An aspartate on a β-strand, amid valine, leucine and threonine side chains, is the most distinctive residue of this site on a bacterial DUF1499 domain-containing protein.

Target: MGLLDKFQTHVQTDDSHKNEALRTRYVAASPTAVLTWLSEQIQLAGQTVRRVDADRGEVAFTGDGWDALATVVQVDGGRTAVDFTLNREQMLGPDLGQIVNIYYEALQSKFPLRAIGNQSVER

Starting nanobody: EVQLVESGGGLVQPGGSLTLSCAASGFTVVFYTMAWYRQAPGKKRELVAGIFSSGSTYYDDSVKGRFTISRDNAKNSVYLQMNSLRAEDTAVYYCARLNTGNWYAPPDVWGQGTLVTVSS

The two are predicted to dock like this:
């Protein structure tokens, strides 16, 4: 059921997303290390960091014709969850899912990957 | 002016059913992760059920098979159908909005809550 996914004007990752490329990534790194690295990657990609909120684990950023929020949250002593929400107003524009995939591939190259998605939220 | 307003709480016998409603205003629910939390007296607030922007759902193990979360995008509302209620389900139930698909992140909007009492 991904036939029109490239035309979506809103994409949000989550643990149970039907598209595996949009499932939450869990990495072995502190939230601070991930936030710092991510802010640098956004700038290197030619995109604009609008806000960094270390207390909430958030980076708000923009590209050409789209905006994004990354969230970085420590789950336990060994895992940090990284999620993205992307929006654009126009149906014609970059593939928002591909933008997420580019960031997730870079994240997995930088930090040890611990999980893709989660079958249950631990409590 | 973003608001979440819960309704549908009340007193019900064990084994009974209730439907909770959450009316959202000031934003479009389909673009957010929406959730129900509950807080029993003397306990911390805990996640009960959620629906991601993608439409995928989550349930705490204690409520799986008994509770169903849903949304109605035309009414901009979220629902929690609660069946086979037990005394341990007694709590104030809160509707919440998350700006991310990550349950470990704190919600950014809370409703005022609706009380559910399960008592024989």
């Amino acid at each position: 059921m991904g036939l029109l996914d490239k035309f979506q004007t809103h994409v949000q990752t989550d643990d149970s997303h039907k598209n595996e490329a949009l499932r939450t990534r869990y990495v072995a790194a502190s939230p601070t290390a991930v936030l710092t690295w991510l802010s640098e990657q956004i700038q290197l990609a030619g995109q604009t960091v609008r806000r960094v909120d270390a207390d909430r684990g958030e980076v708000a950023f923009t590209g050409d014709g789209w905006d994004a929020l990354a969230t970085v949250v420590q789950v336990d002593g060994g895992r940090t969850a990284v999620d993205f929400t992307l929006n654009r107003e126009q149906m014609l524009g970059p593939d928002l899912g591909q933008i997420v995939n580019i960031y997730y591939e870079a994240l997995q190259s930088k930090f040890p990957l611990r999980a893709i998605g989660n079958q249950s939220v631990e409590r | 002016e973003v608001q979440l307003v819960e309704s549908g709480g009340g007193l019900v016998q064990p084994g009974g059913s209730l439907t909770l409603s959450c009316a959202a205003s000031g934003f479009t629910v389909v673009f957010y992760t929406m959730a129900w939390y509950r807080q029993a007296p003397g306990k911390k607030r805990e996640l009960v059920a959620g629906i991601f922007s993608s439409g995928s759902t989550y349930y705490d193990d204690s409520v799986k098979g008994r509770f169903t979360i849903s949304r109605d995008n035309a009414k901009n509302s979220v629902y929690l159908q609660m069946n086979s209620l037990r005394a341990e389900d007694t709590a104030v139930y809160y509707c919440a909005r998350l700006n991310t698909g990550n349950w470990y992140a704190p919600p950014d909007v809370w409703g005022q809550g609706t009380l559910v009492t399960v008592s024989s």

All structures and binding effects here are computed, not measured. Residues are numbered sequentially along each chain rather than by an antibody scheme, and every substitution is in the binder.

Binder S54 in CDR2 hydrogen-bonds to target D14 and rests against H17, while binder W103 in CDR3 has no steady partner. Is S54H+W103Q predicted to bind less well than the starting nanobody?

Result: No, it is predicted to bind better and becomes the current lead. H54 keeps the bond to target D14 but leans on S16. Q103 gains a hydrogen bond to target D15, plausibly because its flexible amide suits a carboxylate. Binder F52 and N102 add contacts with target S16 and T71, respectively, while some to target H10 and Q12 fade. Neither substitution can be credited alone.

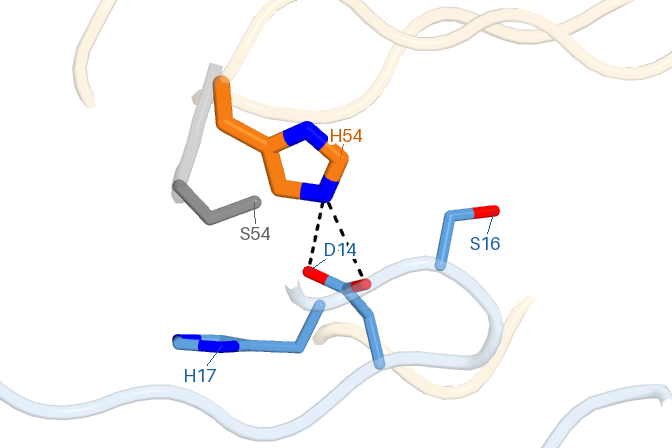
S54H, with the old side chain gray, the new one orange, and target D14, S16 and H17 blue. Each close-up shows one of several predicted models, with close polar atoms joined by dashes; only those that persist from model to model count as bonds in the text.

In CDR3, G101 only grazes target Q12, T13, D14 and D83. Binder N102 hydrogen-bonds to target D83 and the backbones of T71 and A81, and touches V73. Assume G101K+N102G is introduced. Is binding predicted to drop?

Result: Yes, it is predicted to drop sharply, with no reliable bound arrangement. Glycine removes the bonding amide, and lysine may crowd the surface.

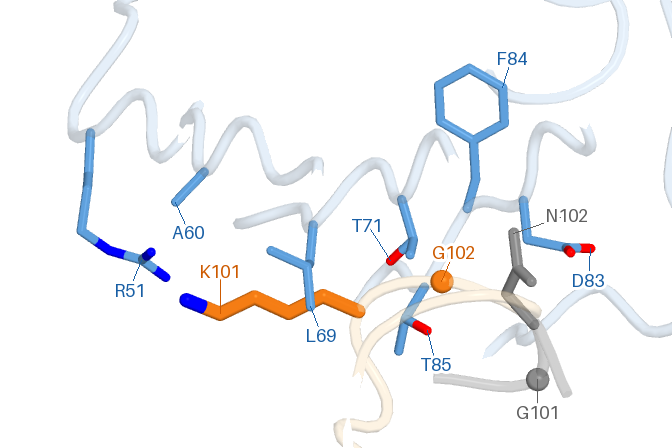
G101K+N102G laid onto the lead's pose, near target T71, D83 and T85.

F31 in CDR1 just brushes target H10, while binder N102 bonds to target T71, A81 and D83. Does F31T+N102Y outperform the current lead in predicted binding?

Result: No, it is predicted to fall far short and cannot be placed with confidence. Tyrosine may be too bulky for the asparagine's space.

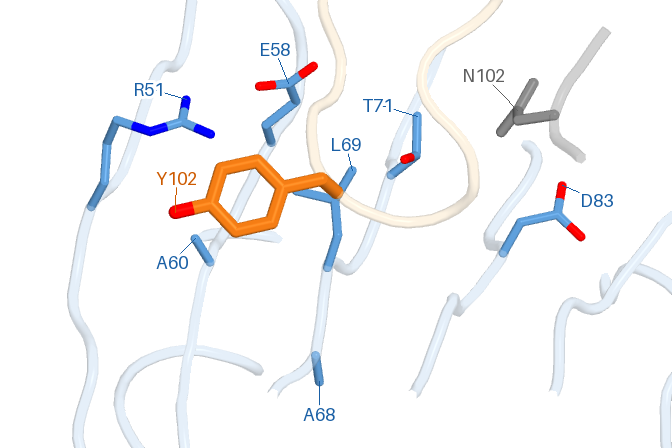
N102Y overlaid on the lead's pose, beside target E58, T71 and D83.

T100 in CDR3 touches and hydrogen-bonds to target T71, a partner it shares with binder N102. Is T100N+N102K expected to bind less well than the current lead?

Result: Yes, far less well by prediction, leaving its contacts uncertain. Lysine could complement the charge of target D83, but probably cannot reproduce a short amide's bonding geometry.

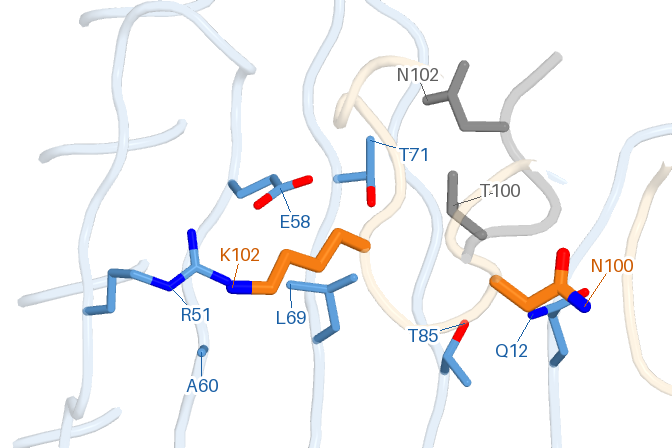
T100N+N102K on the lead's pose, with target E58, L69 and T71.

P106 in CDR3 lies against target R56 and bonds to it through the backbone, while binder N102 engages target D83. If N102S+P106Y is introduced, is binding predicted to drop?

Result: Yes, predicted binding drops steeply, and no dependable complex emerges. Serine may be too short, and losing proline may loosen the loop.

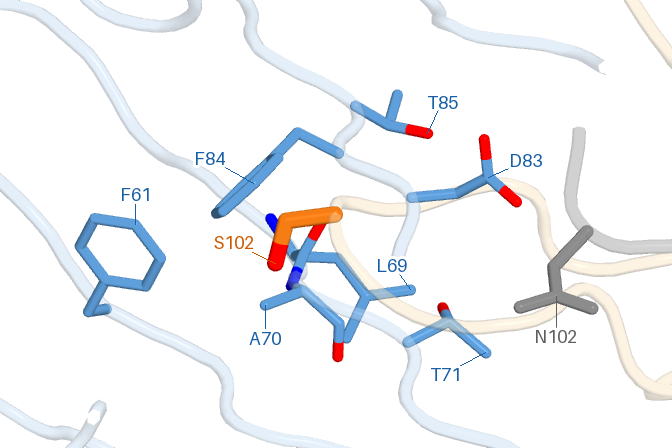
N102S laid onto the lead's pose, near target T71 and D83.

A105 in CDR3 skims target T71 and V73, and binder P106 holds target R56. Is A105V+P106N predicted to outperform the current lead?

Result: No, its modelled binding is far worse and its placement unclear. Branched valine may crowd the strand, or the loop may need proline's rigidity.

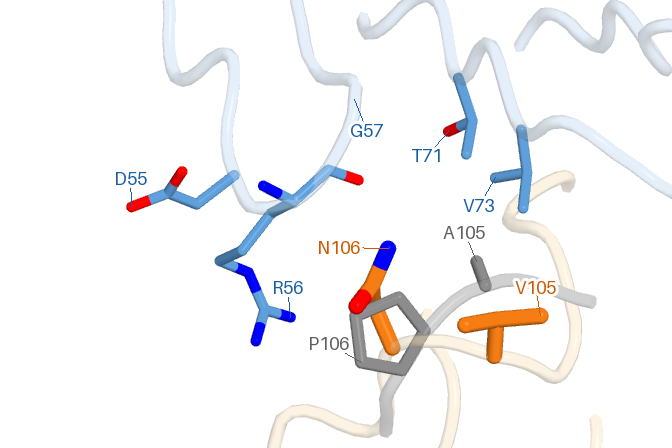
A105V+P106N on the lead's pose, beside target R56, T71 and V73.

F52 in CDR2 lies along target D14, D15 and S16. Y104 in CDR3 covers target Y26, V73, V75 and A81. Is F52L+Y104G predicted to bind less well than the current lead?

Result: Yes, much weaker binding is predicted, with no trustworthy contacts. Both side chains shrink, which likely sacrifices packing on two patches.

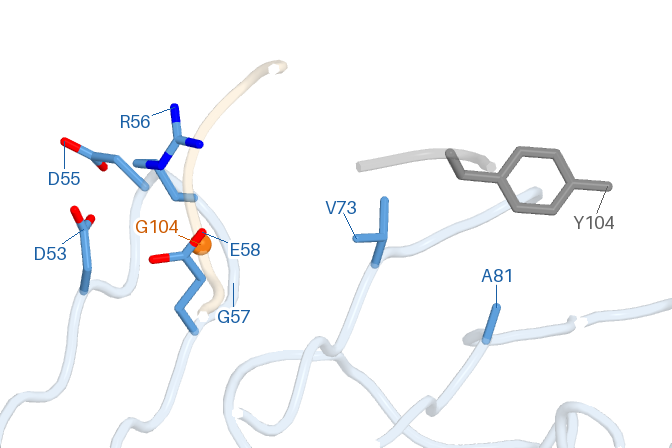
Y104G overlaid on the lead's pose, with target R56, V73 and A81.

Binder G101 sits lightly by target Q12 and D83, and binder Y104 meets target Y26 and V75. Assume G101P+Y104R is introduced. Is binding predicted to drop?

Result: Yes, a large drop is predicted, without a clear binding position. Proline may distort the loop's backbone, though this pair cannot separate the two effects.

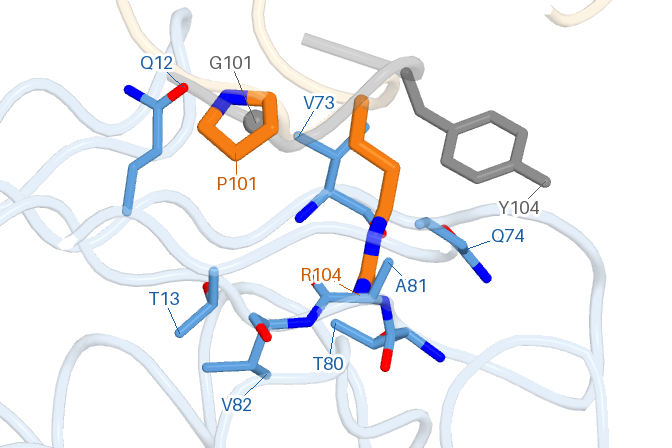
G101P+Y104R on the lead's pose, near target Q12, V73 and A81.

Binder N102 bonds to target D83, and binder P106 to target R56. Does N102D+P106T outperform the current lead in modelled binding?

Result: No, it is predicted to underperform badly, and its interface is unresolved. Aspartate lacks the amide's hydrogen-bond donor and may repel target D83.

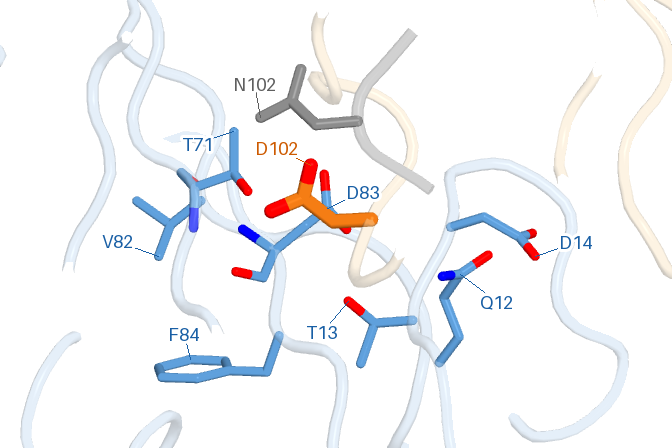
N102D laid onto the lead's pose, beside target D14, T71 and D83.

Binder H54 bonds to target D14 and touches S16, while binder Y104 rests on target Y26, V73, V75 and A81. Is H54S+Y104R predicted to bind less well than the current lead?

Result: No, it is predicted to bind better and becomes the current lead, retaining Q103. R104 hydrogen-bonds to target Y26 and lies against V75, a mixed patch that may suit its polar tip and long stem. The restored S54 keeps target D14 and regains H17. Binder F31, T33 and S53 recover their contacts with target H10 and Q12, while binder N102 loses its bonds to the target backbone and binder F52 leaves target S16. Either substitution may supply the gain, but arginine is evidently tolerated, which points to G101P in the earlier loss.

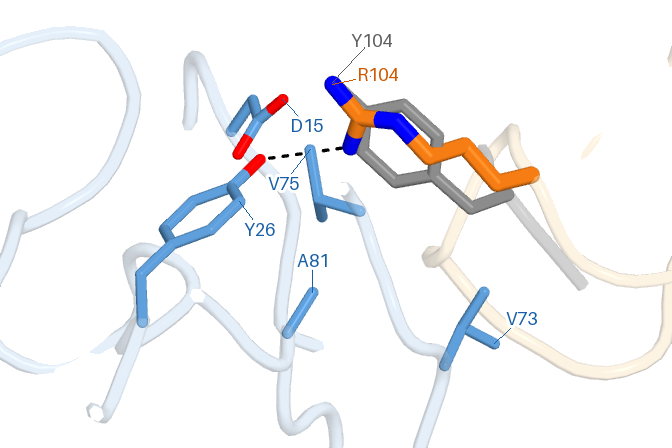
Y104R with target Y26, V73, V75 and A81.

In CDR2, F52 now rests on target D14, and binder S53 bonds to target H10 and touches Q12. If F52W+S53G is introduced, is binding predicted to drop?

Result: Yes, it is predicted to drop greatly, with no settled pose. Glycine removes a bonding hydroxyl, and tryptophan may fit poorly.

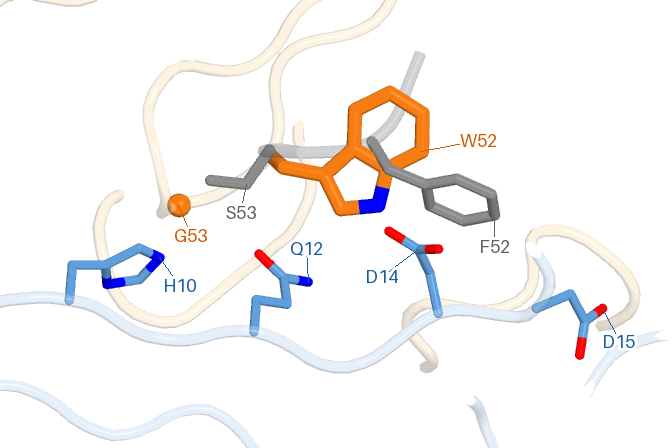
F52W+S53G with target H10, Q12 and D14.

T33 in CDR1 hydrogen-bonds to target Q12, and binder F52 contacts target D14. Is T33R+F52L expected to outperform the current lead?

Result: No, predicted binding is far poorer, and new contacts cannot be assigned. Arginine may be too long here, and leucine lacks phenylalanine's flat face.

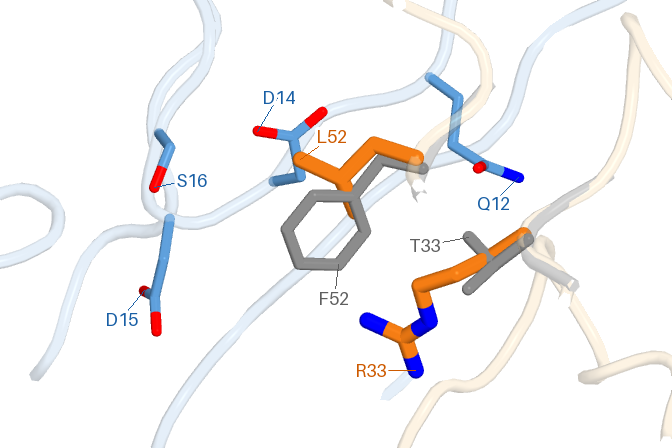
T33R+F52L on the lead's pose, near target Q12 and D14.

Binder F52 lies on target D14, while binder N102 bonds to target D83 and touches V73. Is F52L+N102G predicted to bind less well than the current lead?

Result: Yes, far less well in the model, which finds no convincing placement. Losing both ring and amide probably weakens two separate contacts.

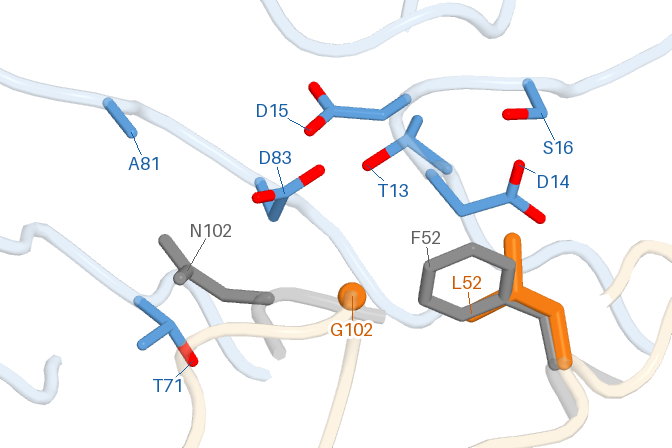
F52L+N102G overlaid on the lead's pose, with target D14 and D83.

P107 in CDR3 scarcely reaches target R56, whereas binder N102 bonds to target D83. Assume N102G+P107V is introduced. Is binding predicted to drop?

Result: Yes, a steep fall is predicted, with the pose in doubt. The missing amide is the likelier cause, although proline may help shape the loop.

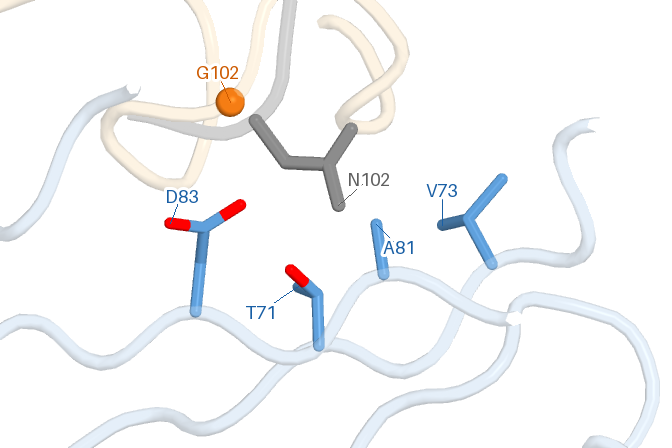
N102G with target T71, V73, A81 and D83.

Binder N102 and Q103 hydrogen-bond to target D83 and D15, respectively. Does N102I+Q103H outperform the current lead in predicted binding?

Result: No, it is predicted to trail far behind, without a reliable interface. Isoleucine's side chain cannot hydrogen-bond, and histidine may not match glutamine's reach.

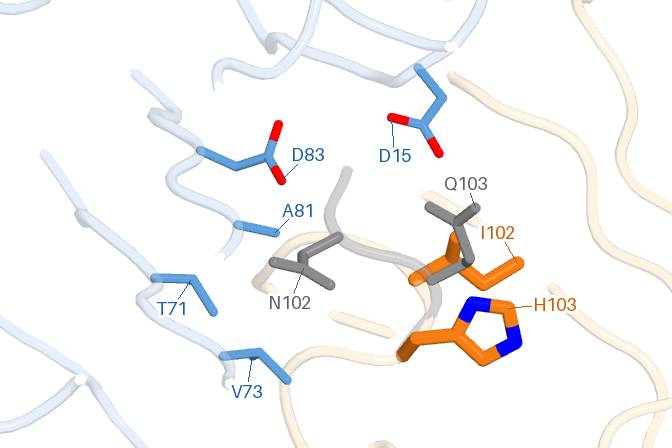
N102I+Q103H on the lead's pose, beside target D15 and D83.

S56 in CDR2 touches target S16 and bonds to its backbone. Binder G101 grazes target Q12 through D14, D83 and T85. Is S56Y+G101S expected to bind less well than the current lead?

Result: Yes, computed binding is much weaker and the geometry uncertain. Both positions may have little room for larger residues.

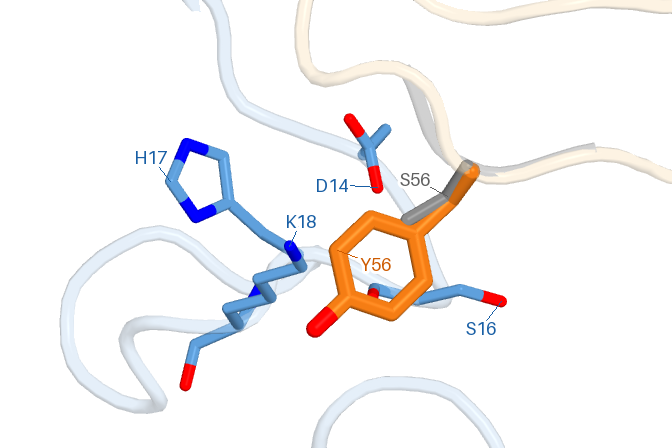
S56Y laid onto the lead's pose, near target S16 and H17.

The best design overall carries W103Q+Y104R, with position 54 back to serine. It has a confidently modelled interface and is predicted to bind far better than the start.

Final nanobody: EVQLVESGGGLVQPGGSLTLSCAASGFTVVFYTMAWYRQAPGKKRELVAGIFSSGSTYYDDSVKGRFTISRDNAKNSVYLQMNSLRAEDTAVYYCARLNTGNQRAPPDVWGQGTLVTVSS

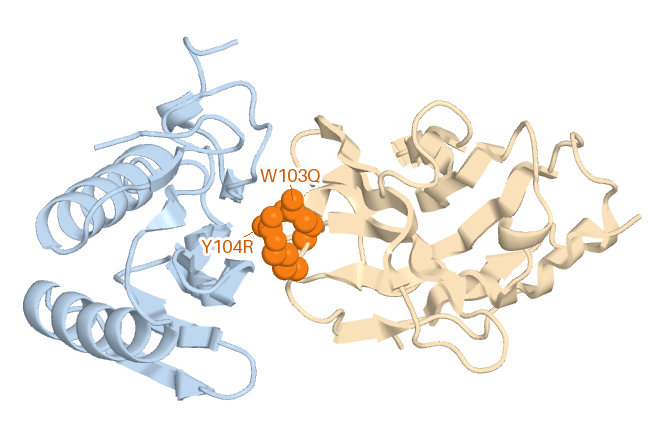
The final complex, with the target pale blue, the binder pale orange, and the W103Q+Y104R side chains as orange spheres.

The predictions favor a CDR3 that offers hydrogen-bond donors: N102 for target D83, Q103 for target D15, and R104 for target Y26, with a stem long enough to rest on V75. Around these, they favor keeping binder N99 against target L69, the hydroxyl of binder T100 at target T71, glycine at binder position 101, and binder P106 beside target R56.

In CDR1 and CDR2, the favored design sets the rings of F31 and F52 against target H10 and D14. The small hydroxyl side chains of binder T33, S53, S54 and S56 bond to target Q12, H10, D14 and S16, respectively.

The predictions disfavor replacing binder N102 most consistently, and also enlarging G101 or exchanging F52 or P106. Because substitutions always come in pairs here, each of these preferences remains an inference.